# Reading an Acidic Helical Surface with a Nanobody

Some protein surfaces offer a binder two different invitations at once. The site here is mostly helical, with a greasy patch of isoleucine, phenylalanine, valine and tyrosine set among many aspartates and glutamates. A binder has to cover the patch with side chains that are happy away from water, and also answer the negative charge around it. A residue that suits one of those jobs may be poor at the other, even a few ångströms away.

The target is an ATP-cone domain-containing protein from a bacterium; ATP-cones are best known as nucleotide-binding regulatory domains. The binder is a nanobody, a single antibody domain that makes most of its contacts through three loops, CDR1, CDR2 and CDR3. Every structure below is a computer prediction, and every change in binding is computed from such predicted interfaces, not measured in a lab.

Target sequence: MKKVIKRKGYEEEFNPEKIKIALEKASRDAGETQIFRIVEDVSRIALEFCEDKEIIDSQDIREVILSYLQDKYPKVYQAWIDYDKNIKNK

Starting nanobody sequence: DVQLQESGGGLVQAGGSLRLSCAASGSVTFNIAGGWWRQAPGKEREFVARIIGSSNTKLADSVKGRFTISIDSAENTLALQMNRLKPEDTAVYYCFALSDGKYWGQGTQVTVSS

Computed backbone of the complex, before any changes:
């Protein structure tokens, strides 16, 4: 069981479900039709990054996801970035 | 076929320096992330350093200020510069790459004599 260190220093269990939900939304916003495959690919890469660590910085997980999306799914990457900006501006 | 190959290990006196290199081949790159772990005899493998993208670096507390991690995208290599080496740095050093999956090298021995 892996744990995630948040920016505020809290430890909590790694929860891939939150990642999947965010990826599904970004994929729909980007107009992608193979959302399940995109979510599976990104989730697998994020989990493989984490597999050797007991405590994982949540910002590192985000950076890996963004790096992978920018490389493999640039439209999804852009939708993810746009969503973050809109949340912060509301 | 070997997809990641470490080089640059060896025997060095305490206080000395070594530069480890990890060459990626085939479709494997360091575009997503890469890093170094090490394992001393009788101990569990431990984190040394990692880089995400081109510039987001992190080093273990035990090596901060002494080790530097970098990527050479043109050569498709990952490097670990190790300065002011101590006997406790003695270990087999393994590189990894995160690409279309996670890949590990076979390891290179670093031995630091007192």

Numbering simply runs along each chain as shown, not by an antibody scheme.

In the starting model, the binder's Ile32 (CDR1), Ile52 (CDR2) and Leu98 (CDR3) cover the greasy patch, which includes the target's Ile45, Phe49, Val64 and Tyr68. The binder's Arg50 forms a salt bridge with the target's Asp60, and its Lys102 forms another with Asp52 while also holding Glu48. Each candidate below changes the template, meaning the best design so far, and replaces it only if predicted to bind better.

## Ile32Lys

Ile32 sits in CDR1, where it rests against the target's Ser67 and Tyr68. The mutation swaps its greasy side chain for a long, positively charged one. Here Ile32Lys lowers predicted binding by a wide margin, and the template stays as it was. The model finds no reliable placement for Lys32, so there are no new contacts to read. A likely reason is that a charged group is costly to bury where an oily one sat.

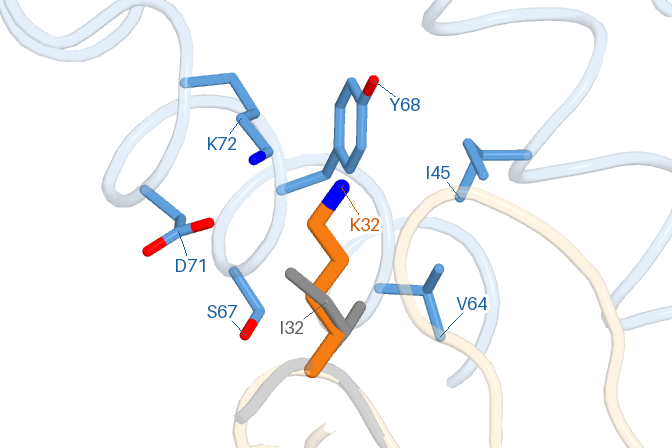
Close-up of Ile32Lys laid onto the earlier design's pose, with the old side chain in gray, the new one in orange and target residues, including Ser67, Tyr68 and Asp71, in blue. These views use one predicted model apiece and draw its polar contacts as dashes; the description keeps to bonds found in a majority of the models.

## Ile52Val and Leu98Gly

Two greasy residues change together. Ile52, in CDR2, touches the target's Phe49, Asp60, Glu63 and Val64; Leu98, in CDR3, covers Ile45 and Phe49. With Ile52Val and Leu98Gly in place, the binder is predicted to underperform the template badly, so neither mutation is kept. Neither new residue can be placed with confidence. Glycine has no side chain to cover the patch, which may matter here, but this pair cannot show how the blame divides.

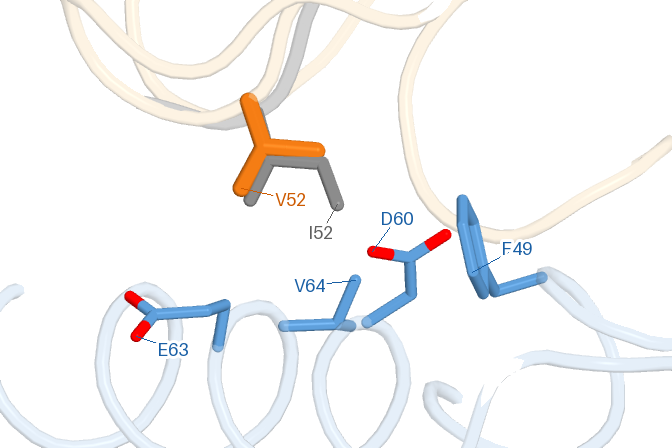
Close-up of Ile52Val laid onto the earlier design's pose, near the target's Phe49, Asp60, Glu63 and Val64.

## Leu98Tyr and Asp100Ser

Leu98 again covers Ile45 and Phe49, while Asp100, also in CDR3, uses its backbone to hydrogen-bond the target's Arg44. This candidate puts a larger aromatic ring at 98 and a small polar side chain at 100. Modelled in complex with the target, it is seemingly no different as a binder, and the template stays. The nanobody shifts on the surface: Tyr98 now meets Phe49, Asp52, Ile55 and Ile56, with a hydrogen bond to Asp52, while Ser100 makes only slight contact with Ile45. Lys102 loses its backbone hydrogen bond to Glu48. New contacts may be offsetting lost ones.

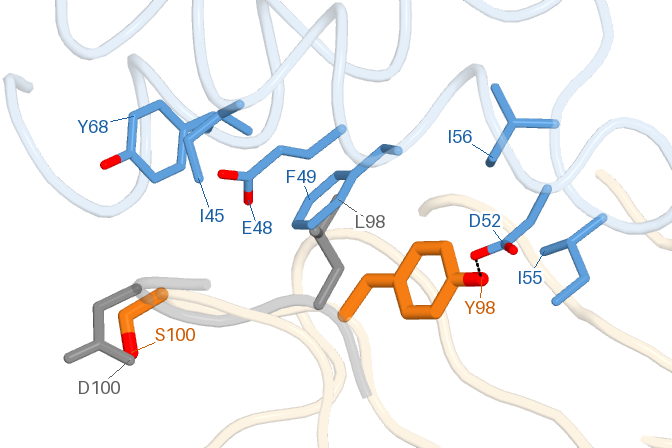
Close-up of Leu98Tyr and Asp100Ser, with target residues including Phe49, Asp52, Ile55 and Ile56.

## Ile32Val

Back in CDR1, Ile32 still lies against Ser67 and Tyr68. Valine keeps the greasy character and trims the size. The binder bearing Ile32Val is predicted to outperform the template, and it becomes the new one. Val32 keeps both contacts and adds the target's Val64, while the binder's Asn56 gains a hydrogen bond to Glu63. The slimmer side chain perhaps fits this part of the patch more closely.

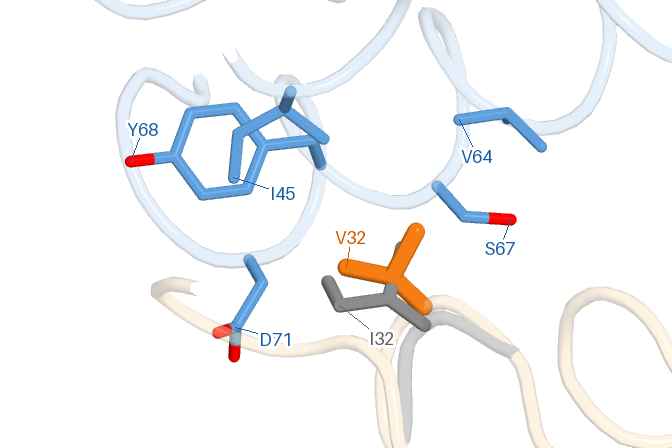
Close-up of Ile32Val, with target residues including Val64, Ser67 and Tyr68.

## Gly101Pro and Lys102Arg

These neighbours sit in CDR3. Gly101 lightly touches the target's Arg44, Ile45 and Glu48; Lys102 hydrogen-bonds Glu48 through its backbone, lies against it, and forms a salt bridge with Asp52. With Gly101Pro and Lys102Arg, the predicted affinity of the binder for the target falls, and the template is unchanged. Arg102 retains all of Lys102's main contacts, as its matching charge would allow. Around it, Asp100 trades its backbone hydrogen bond to Arg44 for a salt bridge, and Val32 loses Val64. Proline's stiffness may be disturbing the loop, though the pair leaves that open.

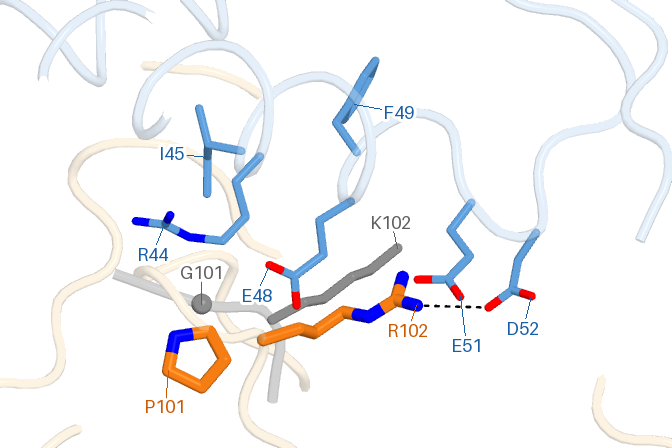
Close-up of Gly101Pro and Lys102Arg, with target residues including Arg44, Glu48 and Asp52.

## Asp100Met and Lys102Tyr

Asp100 offers its backbone to Arg44, and Lys102 holds Glu48 and Asp52. This candidate replaces both charged side chains, one with a flexible greasy chain and the other with an aromatic ring. Here the two mutations lower predicted binding heavily, and the template carries on. Met100 finds no steady partner, and Tyr102 only grazes Glu48. New contacts to Ile55 and Glu54 from elsewhere in the nanobody don't make up for this. Losing the positive charge beside acidic residues is a plausible cause, but the two changes can't be separated.

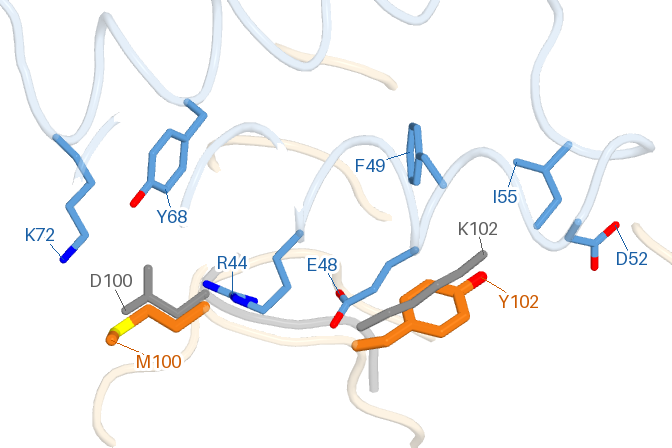
Close-up of Asp100Met and Lys102Tyr, with target residues including Arg44, Glu48 and Asp52.

## Leu98Gly

Leu98Gly now comes alone, taking away the side chain that covers Ile45 and Phe49. With Leu98Gly in place, the binder is predicted to fall far short of the template, which stays. No trustworthy placement emerges for Gly98. Since this single mutation is enough for a large predicted loss, the greasy side chain at 98 appears to matter in its own right. What Ile52Val contributed to the earlier pair remains unknown.

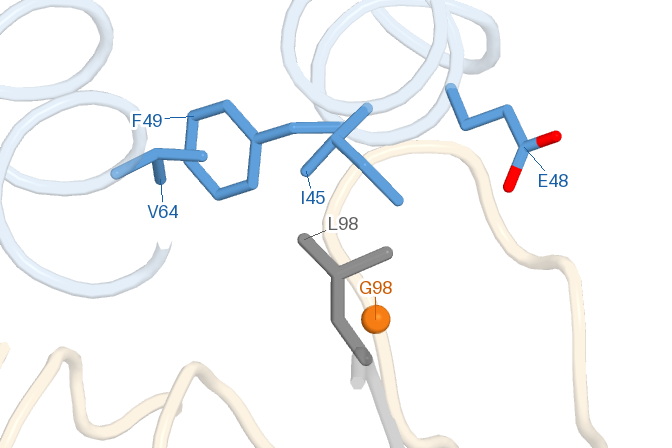
Close-up of Leu98Gly laid onto the earlier design's pose, near the target's Ile45, Glu48, Phe49 and Val64.

## Ser99Met

Ser99 is a small polar residue in CDR3 with only glancing contact to the target's Ile45 and Tyr68. Methionine is longer and greasier. Modelled in complex with the target, the Ser99Met variant is seemingly a weaker binder, so the template holds. Met99 touches the same two residues just as lightly. Meanwhile Val32 loses Val64, and Lys102 loses its backbone hydrogen bond to Glu48. The contacts show what changes but not why this mutation would cause it.

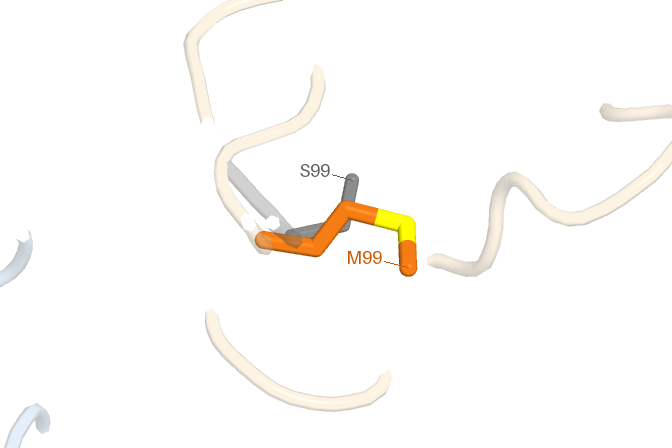
Close-up of Ser99Met, where no target residue lies close enough to be drawn.

## Ala33Val and Gly34Ala

Ala33 and Gly34 sit side by side in CDR1, and neither has a steady contact with the target. Each mutation adds a little greasy bulk. The binder bearing Ala33Val and Gly34Ala is predicted to outperform the template and takes its place. Val33 now reaches the target's Phe49, while Ala34 still touches nothing steadily. Lys102 gains a salt bridge with Glu51, though its backbone hydrogen bond to Glu48 is lost. Extra cover over Phe49 is a reasonable explanation, but the pair was tested only together.

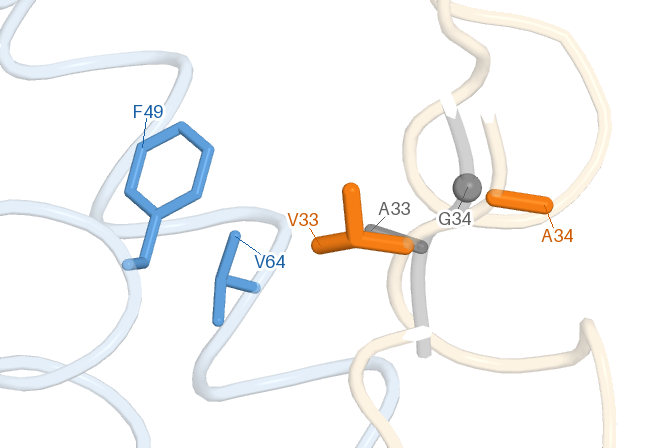
Close-up of Ala33Val and Gly34Ala, with the target's Phe49 and Val64.

## Asn56Gln and Lys102Tyr

Asn56, in CDR2, hydrogen-bonds the target's Asp60 and Glu63. Lys102 lies against Glu48, hydrogen-bonds its backbone, and pairs with Glu51. Glutamine lengthens the first side chain; tyrosine removes the charge from the second. With Asn56Gln and Lys102Tyr, the predicted affinity falls steeply, and the template stays. Neither new side chain is placed reliably. Losing the positive charge at 102 fits the result, but the effect of Asn56Gln can't be told apart.

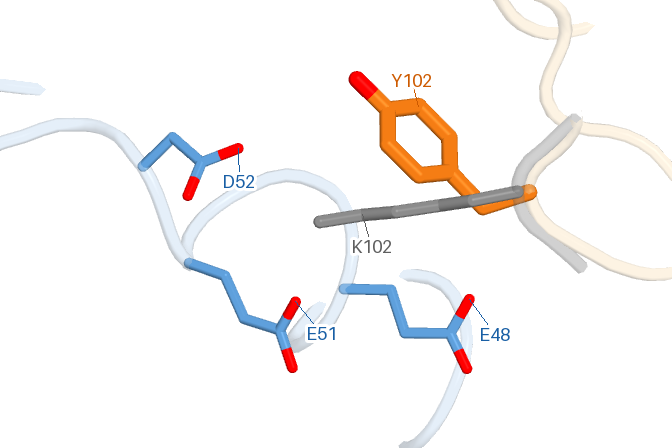
Close-up of Lys102Tyr laid onto the earlier design's pose, near the target's Glu48, Glu51 and Asp52.

## Thr29Lys and Asn56Arg

Thr29, in CDR1, just brushes the target's Asp71, and Asn56 hydrogen-bonds Asp60 and Glu63. Both mutations bring in positive charge. Here Thr29Lys and Asn56Arg raise predicted binding, and both are carried forward in a new template. Lys29 forms a salt bridge with Asp71. Arg56 forms salt bridges with Asp57 and Asp60 and lies against Gln59 and Glu63. Opposite charges meeting is the likely reason, though how much each mutation adds is unresolved.

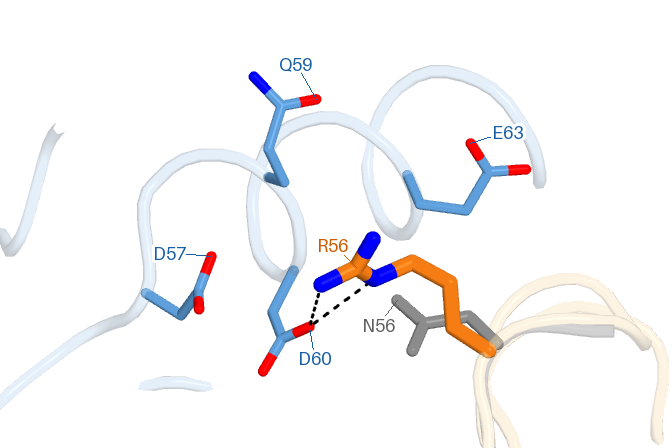
Close-up of Asn56Arg, with the target's Asp57, Gln59, Asp60 and Glu63.

## Lys102His

Lys102 holds Glu48 and pairs with Glu51. Histidine is shorter, and usually carries little positive charge at neutral pH. With Lys102His in place, the binder is predicted to underperform the template by a large margin, and the template stays. His102 still rests against Glu48, but the hydrogen bond to that residue's backbone and the salt bridge with Glu51 are gone. Contact alone does not seem to replace a full, far-reaching charge.

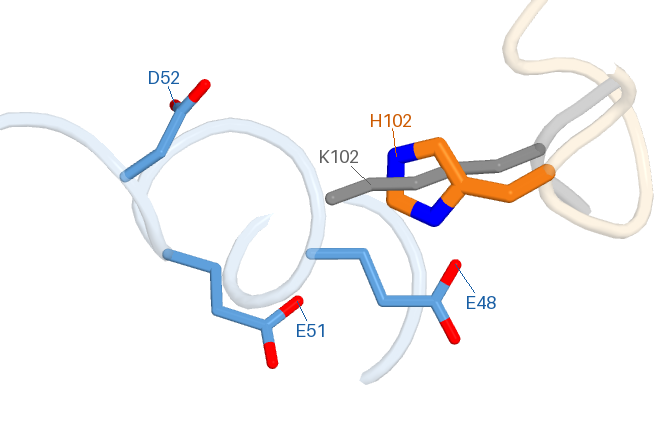
Close-up of Lys102His, with the target's Glu48, Glu51 and Asp52.

## Lys29Pro and Asp100Tyr

Lys29 pairs with Asp71, and Asp100 holds Arg44 through its backbone. Proline removes the first side chain's charge, while tyrosine gives the second a large ring. Modelled in complex with the target, this variant is seemingly a weaker binder, and the template is retained. Tyr100 keeps the backbone hydrogen bond and adds contacts with Tyr68, Lys72 and Asp71. Pro29 only skims Asp71, and Lys102 loses its hold on Glu48. The lost charge pairing may outweigh the ring's gains, but the two effects are entangled.

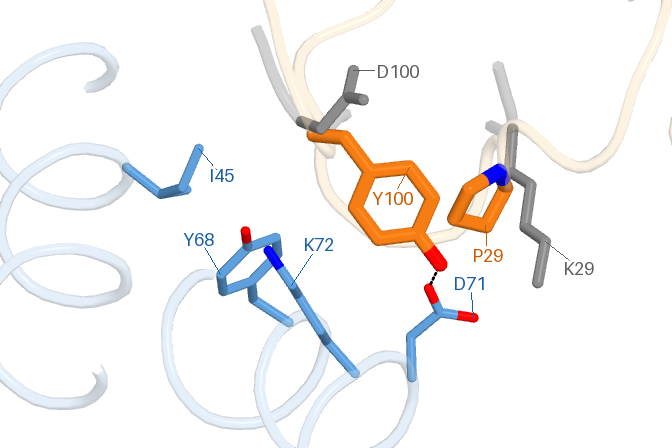
Close-up of Lys29Pro and Asp100Tyr, with the target's Ile45, Tyr68, Asp71 and Lys72.

## Asp100Leu

Here Asp100 changes alone, from an acidic side chain to a greasy one, with its backbone hydrogen bond to Arg44 at stake. The binder bearing Asp100Leu is predicted to underperform the template, which remains in place. Leu100 does cover Asp41, Ile45 and Tyr68, but the bond to Arg44 disappears, Leu98 lets go of Ile45, and Val32 loses Ser67. The new greasy contact seems to come at the expense of existing ones.

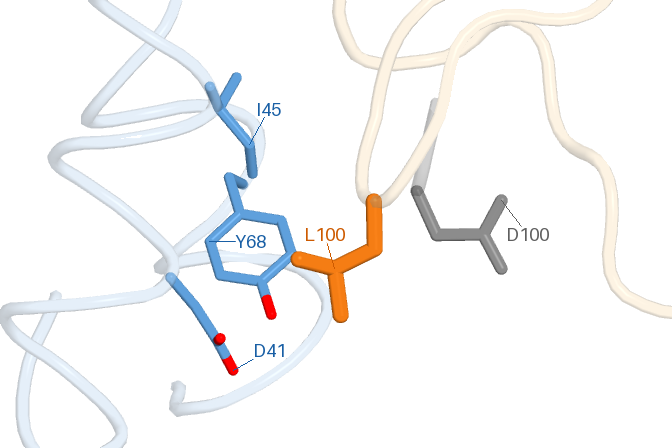
Close-up of Asp100Leu, with the target's Asp41, Ile45 and Tyr68.

## Gly101Pro

Gly101 lightly touches Arg44, Ile45 and Glu48, and now proline replaces it without a partner mutation. With Gly101Pro, the predicted affinity falls, and the template stays. Pro101 grazes only Glu48. As in the earlier pair, Asp100 swaps its backbone hydrogen bond to Arg44 for a salt bridge, and Val32 loses Val64. Proline is stiffer than glycine, so a loop that needs flexibility here is a fair inference.

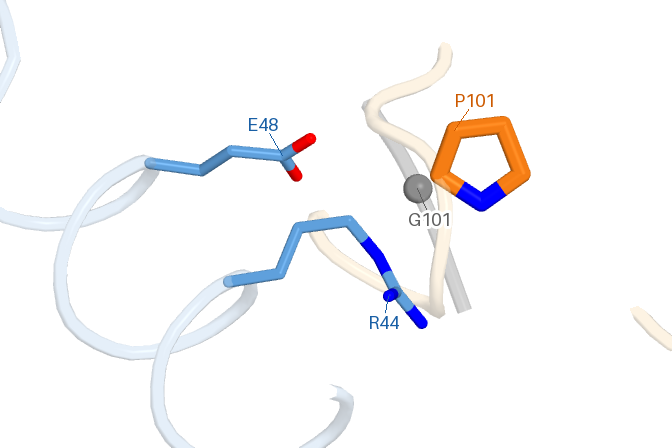
Close-up of Gly101Pro, with the target's Arg44 and Glu48.

## Lys102Asn

Lys102 still holds Glu48 and pairs with Glu51. Asparagine is polar but shorter and uncharged. Here Lys102Asn lowers predicted binding greatly, and the template is kept. Asn102 barely reaches Glu48, and the salt bridge with Glu51 is lost. Leu98 gains contact with Glu48, which evidently doesn't compensate. Polarity without charge and length appears to be too little at this position.

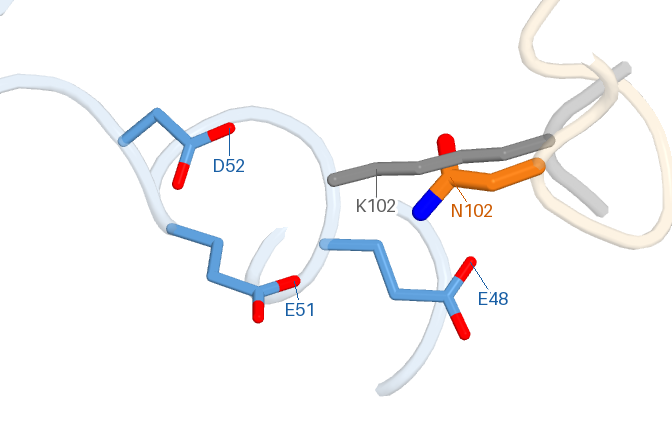
Close-up of Lys102Asn, with the target's Glu48, Glu51 and Asp52.

## The final design

The best design overall is the template that carries Ile32Val, Ala33Val, Gly34Ala, Thr29Lys and Asn56Arg. It is predicted to bind far better than the starting nanobody, through an interface modelled with confidence. Whether it binds in reality is unknown.

Final nanobody sequence: DVQLQESGGGLVQAGGSLRLSCAASGSVKFNVVAGWWRQAPGKEREFVARIIGSSRTKLADSVKGRFTISIDSAENTLALQMNRLKPEDTAVYYCFALSDGKYWGQGTQVTVSS

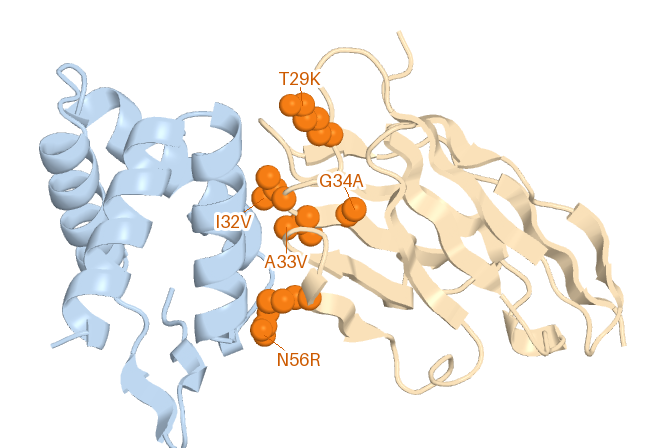
The whole final complex, with the target in pale blue, the binder in pale orange, and the side chains that differ from the start as orange spheres.

## What this target wants from a binder

The predictions favor a greasy center with positive charge around it. At 32, a compact greasy side chain suits the area around Val64, Ser67 and Tyr68; valine is preferred to isoleucine, and lysine fares badly. At 98, a sizeable side chain is needed over Phe49: leucine serves well, glycine does not, and tyrosine holds level only alongside Asp100Ser and a shifted pose. Valine at 33 probably helps to cover Phe49, although it arrived with Gly34Ala. Ile52 looks important from its contacts, but was never tested alone.

Around that center, the target's acids call for lysine or arginine. Lys102 is the clearest case: histidine and asparagine each bring a large predicted loss, and tyrosine appears only in pairs that do poorly. Arginine keeps the contacts there, but was tried only beside Gly101Pro. Lys29 facing Asp71 and Arg56 facing Asp57 and Asp60 look favorable as a pair, and Arg50 facing Asp60 was never varied.

The rest of CDR3 asks for restraint. The predictions favor leaving Gly101 flexible, Ser99 small, and Asp100 free of greasy replacements, since leucine there is predicted to weaken binding even as it gains contacts. What to avoid, then, is burying charge in the greasy patch, stripping charge from the acidic rim, and stiffening the loop that spans the two.